Engineer: Which surface does this minibinder cover on its target, dihydrofolate reductase from Lentisphaera?

The target sequence is MLSLISAMDKNGLIGTGKALPWKVEEEYQRYLDTVKGKKIIVGRKTFEISGLDLKDEQVHILSSRSQGTNYYNNIEDAIKACGENDIFVTGGAEVYKLAMPHADRLYISVIKGDYEGSIYFPNIDANIWEVQHHEELPEYDYYIYRKKG

The starting binder is SAALKAGETAVRNEALRIFFKYNPKLPPEKKELLRQRRLVVYGHLDEVLDYVDSDDPKDQKKAAKALKKARKALKKVKAVV

Predicted structure:
């Protein structure tokens, strides 16, 4: 199973090219719990700003320019390298776009507040995706989407 | 040049190896210090990548200088662990 996981504002903002403009500790902890022990596909820039304690074998880094251990230059090879395991795609925007055709689930946190930035999550097409689970929490709304049909 | 690309890859791989091996063992303040020092390495490596494929000798010189800075920054990464 391949899932996209992201936190965003109400407009789909996921980043500014720098550190995230919000800090919601409960949402961050939930994210860590969700991806713990899973295979990860992540863009190079997003990985490089991360401080997450991930095992070498979990991490698959997408980059068109960089090479190295754990690096892949296309999404299909990164998915193949994950084998039969559950996969979480953790960003950024270009990696979400590349992974969307392969996705079975979307894990979306919508952070409350107004933020400025330029990097957005891909449109979640309501003809394709439906809400399977929703929690309303003080600092964020939590959604799990599945494909219709 | 091929030598500069290989150097970039070697520095990047070593920064990754240090992160995977040592970061789980660090107290929170050192995890943050390691993250900040890794960002400096990655910034210099991006500068290598910006110039390394150019045919202009001035750009090759910029790439070589950036790689030297990346190696120096990598020593500071190693010092955290």
């Amino acid at each position: 199973m391949l899932s996209l996981i992201s936190a965003m504002d109400k407009n789909g903002l996921i980043g500014t090219g720098k550190a995230l403009p919000w800090k919601v500790e409960e949402e961050y902890q939930r994210y860590l719990d969700t991806v713990k022990g899973k295979k990860i596909i992540v863009g190079r820039k997003t990985f490089e700003i991360s401080g997450l304690d991930l095992k070498d074998e979990q991490v698959h880094i997408l980059s068109s320019r960089s090479q190295g251990t754990n690096y892949y230059n296309n999404i299909e090879d990164a998915i193949k390298a994950c084998g039969e395991n559950d996969i979480f795609v953790t960003g950024g925007a270009e990696v979400y776009k590349l992974a969307m055709p392969h996705a079975d689930r979307l894990y979306i946190s919508v952070i409350k507040g107004d933020y400025e930035g330029s990097i957005y999550f891909p449109n979640i097409d309501a003809n394709i995706w439906e809400v399977q689970h929703h929690e309303e929490l003080p600092e964020y709304d939590y959604y799990i989407y599945r494909k219709k049909g | 040049s091929a030598a500069l690309k290989a150097g970039e890859t070697a520095v990047r791989n070593e920064a990754l190896r240090i992160f995977f091996k040592y970061n789980p063992k660090l107290p929170p303040e050192k995890k943050e210090l390691l993250r900040q020092r890794r960002l400096v390495v990655y910034g210099h490596l991006d500068e290598v990548l910006d110039y390394v494929d150019s045919d202009d000798p001035k750009d090759q010189k910029k790439a070589a200088k950036a790689l030297k800075k990346a190696r120096k920054a990598l020593k500071k990464v190693k010092a955290v662990v």

Analyst: Two binder helices cover the target's R44 to Y71 stretch, with exposed F47, scattered charges and loops offering backbone hydrogen bonds. All structures and binding changes here are computed, not measured.

Engineer: How does F19M/K31E, one substitution in each helix, compare with the start?

Analyst: Its predicted affinity falls short. Methionine keeps touching target F47 but leaves G51, while E31 turns a salt bridge with target D53 into likely repulsion. Either could be responsible.

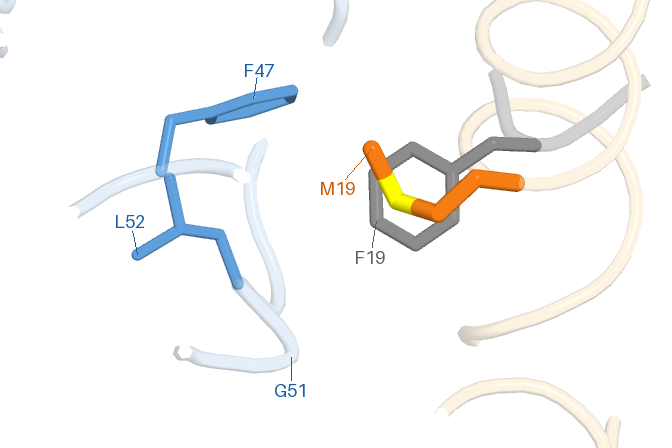
F19M beside target F47, G51 and L52, with the old side chain gray, the new orange and target residues blue. In every panel, a dashed line is a polar contact in that particular model; some don't hold up in repeat predictions, and the text doesn't count them.

Engineer: Your verdict on F20H, in the first helix: tighter, looser or the same?

Analyst: Much looser, by prediction. Phenylalanine lies against target F47, K55, D56 and V59. Histidine hydrogen-bonds to target D56 and the L54 backbone, which apparently cannot replace the hydrophobic packing.

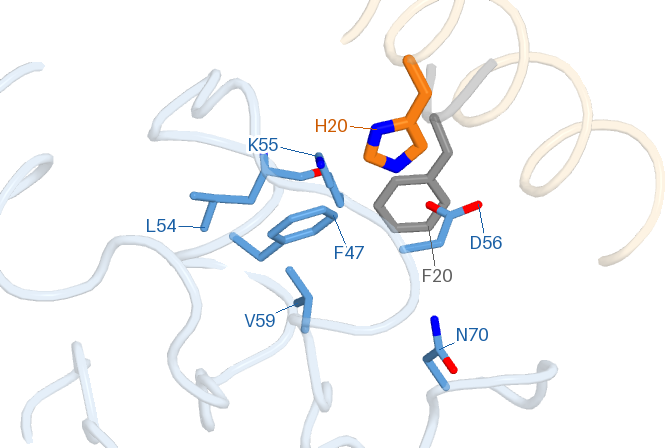
F20H with target F47, L54, D56 and V59.

Engineer: Is N13D/F19Q, on that same helix, a poorer binder?

Analyst: No, it is predicted to be better, and becomes the working design. Position 13 lets go of target G68 and T69, while Q19 trades packing for a hydrogen bond to the target's L52 backbone. Binder R17 also reaches target D56 and N70. Neither substitution can take sole credit.

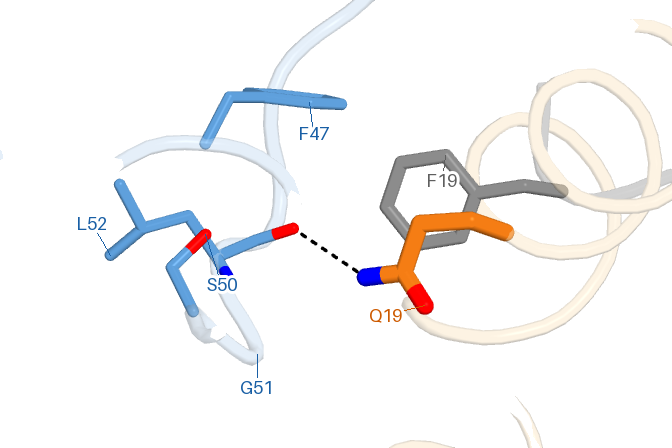
F19Q with target F47, G51 and L52.

Engineer: Does L49P, in the second helix, strengthen the hold?

Analyst: No, modelled binding weakens sharply. Proline still touches target R65, as leucine does, but lacks a backbone NH and probably distorts the helix. Binder R17 also loses its partners.

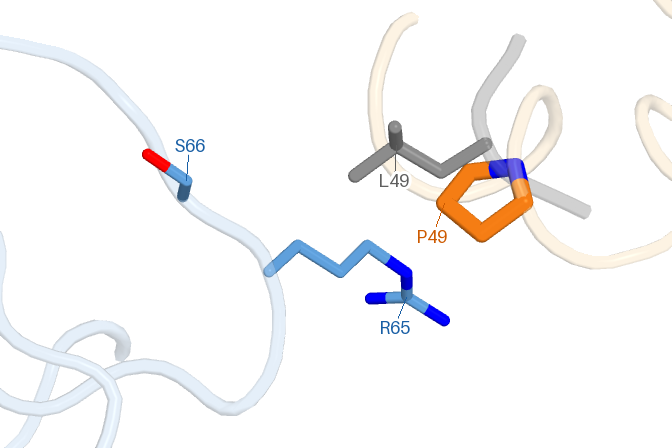
L49P beside target R65 and S66.

Engineer: Characterise the outcome of L49Q.

Analyst: Impaired binding is predicted. Glutamine stays against target R65 and adds hydrogen bonds to its backbone and to S66, but binder R17 and P24 disengage. Leucine's nonpolar surface may suit the arginine's long stem better.

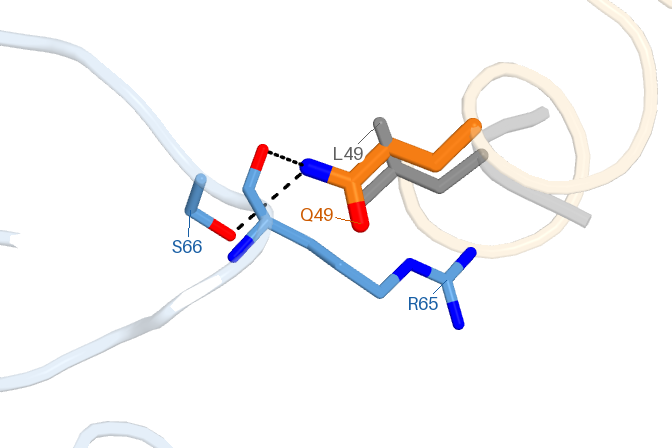
L49Q beside target R65 and S66.

Engineer: Does R38Q, also in the second helix, bind less well?

Analyst: Yes, less well in the prediction. Arginine donates hydrogen bonds to the backbone of target E48 and S50. Glutamine, shorter and neutral, finds no lasting partner.

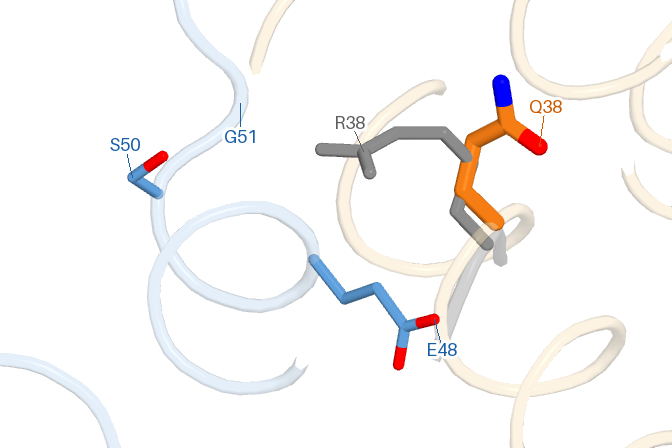
R38Q near target E48, S50 and G51.

Engineer: How does R17T/R35M compare with the working design?

Analyst: Its computed affinity is lower. T17 gives up the salt bridge to target D56 and the hydrogen bond to N70. M35 only grazes the target and cannot replace arginine's hydrogen bond to the I49 backbone. The two costs cannot be separated.

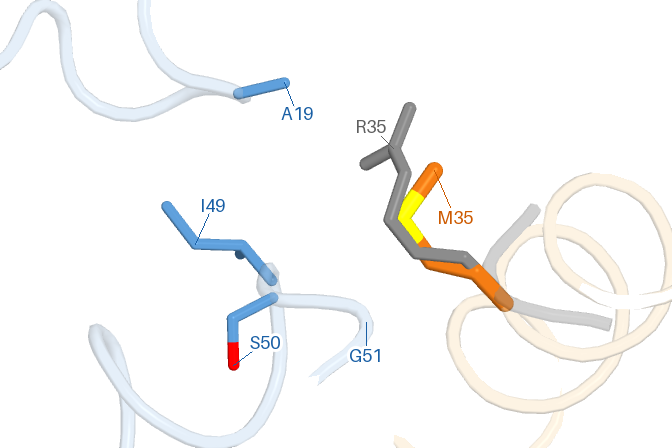
R35M near target I49, S50 and G51.

Engineer: Tighter, looser or the same for Y42F, in the second helix?

Analyst: Looser, as modelled. Both rings rest on target E48, though binder L16 and R17 lose contacts. The hydroxyl may suit these polar surroundings, but no lost hydrogen bond from it explains the result.

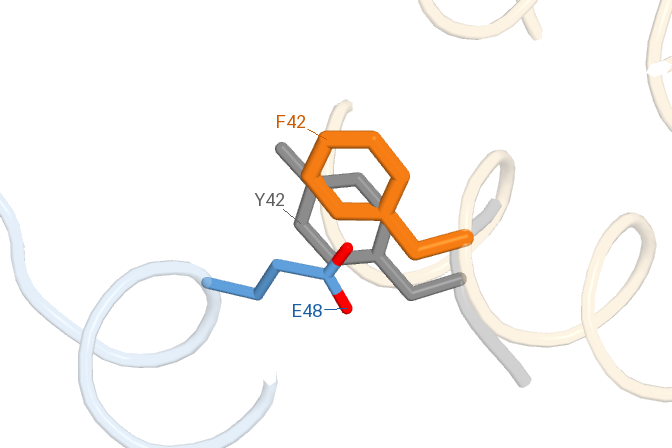
Y42F against target E48.

Engineer: Is the E8D mutant a poorer binder?

Analyst: Yes, it is expected to be poorer. E8, early in the first helix, just brushes target S66, and the shorter aspartate makes no stable contact. That explains little, although binder R17 and R38 also lose interactions.

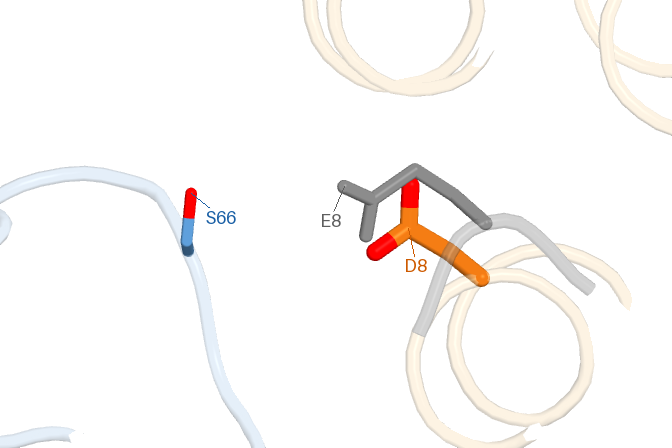
E8D near target S66.

Engineer: Does Q19R strengthen the hold?

Analyst: Yes, predicted binding strengthens, and this becomes the working design. Arginine keeps glutamine's bond to the target's L52 backbone, adds the F47 and S50 backbones and the S50 side chain, and packs against F47. Its guanidinium seems well matched to the carbonyls where the target helix ends. The gain comes despite binder R17 losing its partners.

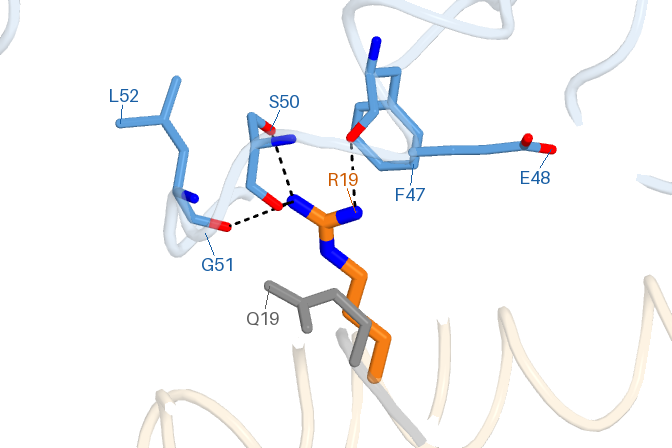
Q19R with target F47, S50 and L52.

Engineer: Characterise D13E/L16V, in the first helix.

Analyst: Predicted binding is essentially unchanged, so the working design stays. E13 adds contacts with target G68 and the T69 side chain, while the smaller V16 keeps target F47 but loses I61 and N70. The effects may cancel.

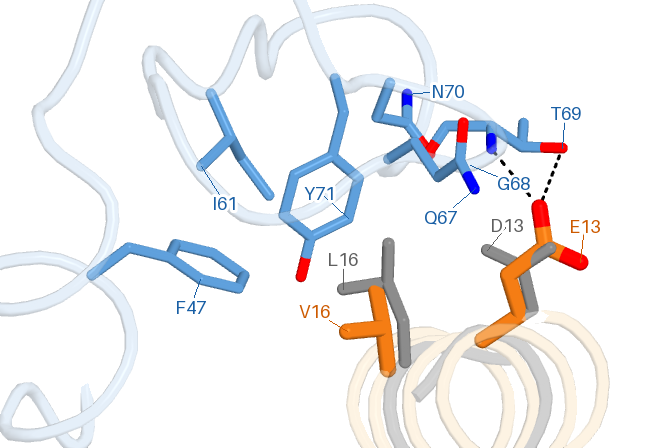
D13E/L16V with target F47, I61, G68, T69 and N70.

Engineer: Does R12D, on the same helix, bind less well?

Analyst: Yes, far less well by prediction. Arginine forms a salt bridge with target E48, hydrogen-bonds to S66 and packs on Y71. Aspartate pairs with target R44 instead, and the binder shifts position. R12 looks like an anchor despite the positive charge beside it.

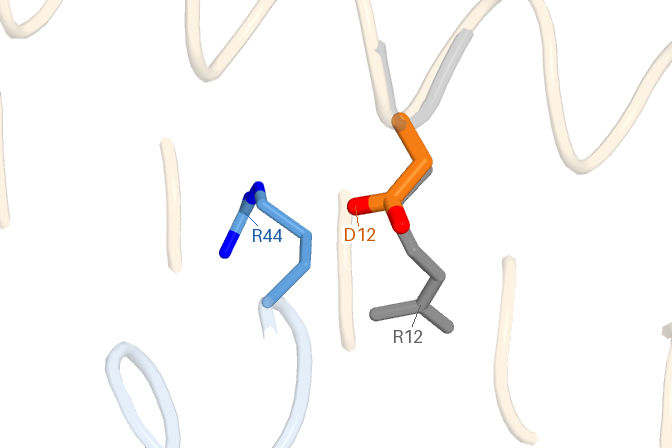
R12D near target R44, with the old binder overlaid on the new pose.

Engineer: How does R19I/L49S compare?

Analyst: Its predicted affinity falls far short. Isoleucine has no side-chain donors and loses all of R19's contacts, while binder S49 still touches target R65. The lost hydrogen bonds are a plausible cause, but shrinking the leucine may also cost.

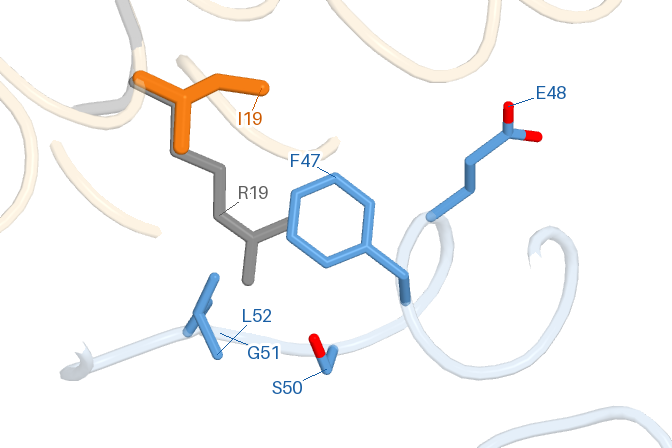
R19I near target F47, S50 and L52.

Engineer: Your verdict on N23S, in the first helix?

Analyst: Tighter in the model, so it becomes the working design. Serine keeps asparagine's hydrogen bond to target D53. Binder R38 regains the target's E48 backbone while other contacts lapse, so the contacts give no clear explanation.

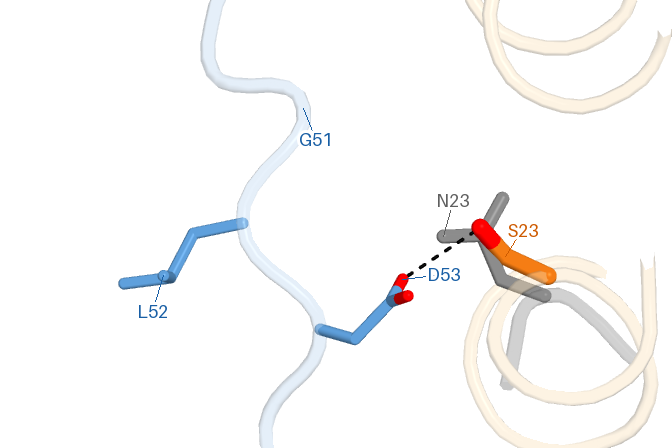
N23S with target G51, L52 and D53.

Engineer: Is P24T/K31E a poorer binder?

Analyst: Yes, a much poorer one is predicted. Threonine touches target D53 as proline does, but E31 again puts a negative charge where lysine makes a salt bridge with it. Repulsion is a reasonable suspect, though K31E never appears alone.

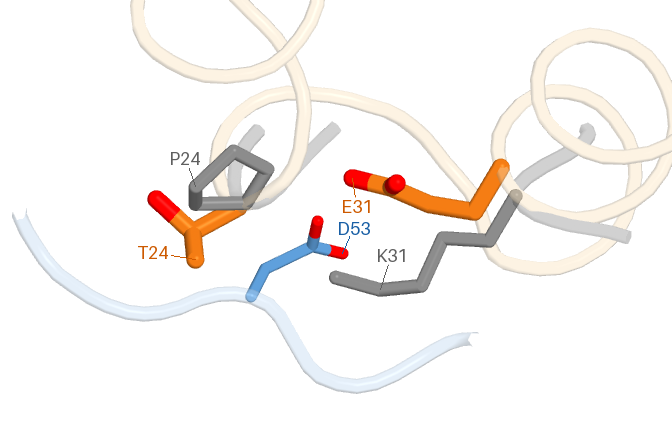
P24T/K31E around target D53.

Engineer: Does P24R strengthen the hold?

Analyst: No, computed binding stays roughly level, and proline is kept. Arginine likewise packs against target D53 without forming a salt bridge, so its charge seems to add little.

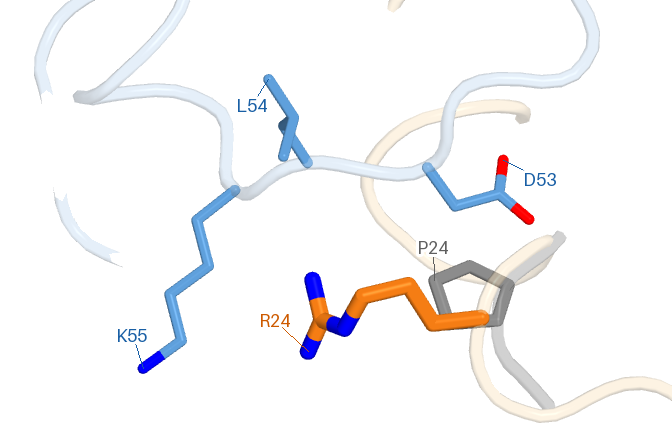
P24R beside target D53, L54 and K55.

Engineer: Characterise the outcome of Y42W.

Analyst: Binding is impaired in the prediction. Tryptophan still lies on target E48, but binder R38 loses that residue's backbone and binder R12 stops packing on target R44. The larger ring may disturb its neighbours.

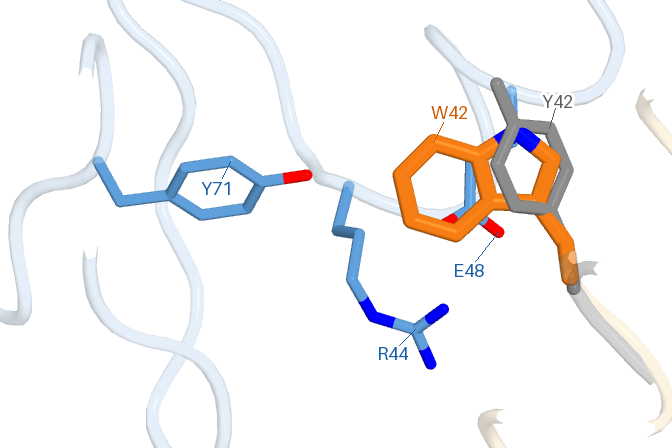
Y42W with target R44, E48 and Y71.

Engineer: Which design comes out best, and what does this target want?

Analyst: The best carries N13D/F19R/N23S. It is predicted to bind far better than the start, with a confidently modelled interface.

Its sequence is SAALKAGETAVRDEALRIRFKYSPKLPPEKKELLRQRRLVVYGHLDEVLDYVDSDDPKDQKKAAKALKKARKALKKVKAVV

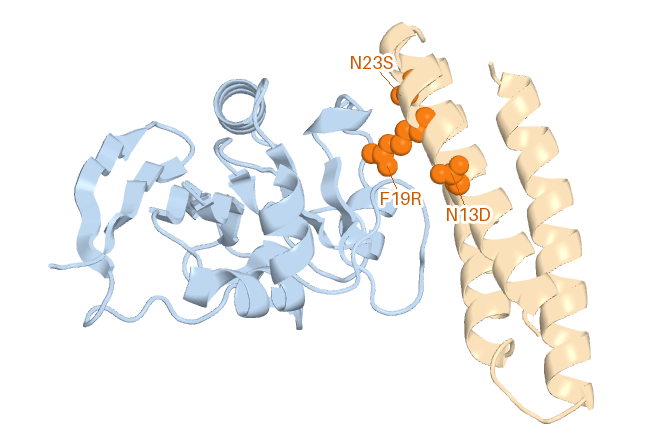
The final complex, with the target pale blue, the binder pale orange and side chains differing from the start as orange spheres.

Analyst: The predictions favor a hydrophobic centre, with binder F20 and L16 on target F47, surrounded by long, positively charged donors. Binder R12 pairs with target E48 and K31 with target D53, while binder R19, R35 and R38 bond to the target backbone from F47 to L52. Binder D46 and D50 pair with target R44 and R65 throughout the best design's second helix, though neither is varied.

On the binder, the predictions also prefer a small serine at 23, tyrosine over other rings tried at 42, and leucine at 49, while 24 accepts proline or arginine. They argue against acids facing target E48 or D53, proline at binder position 49, shortening the backbone-binding arginines, and trading hydrophobic packing at binder position 20 for hydrogen bonds.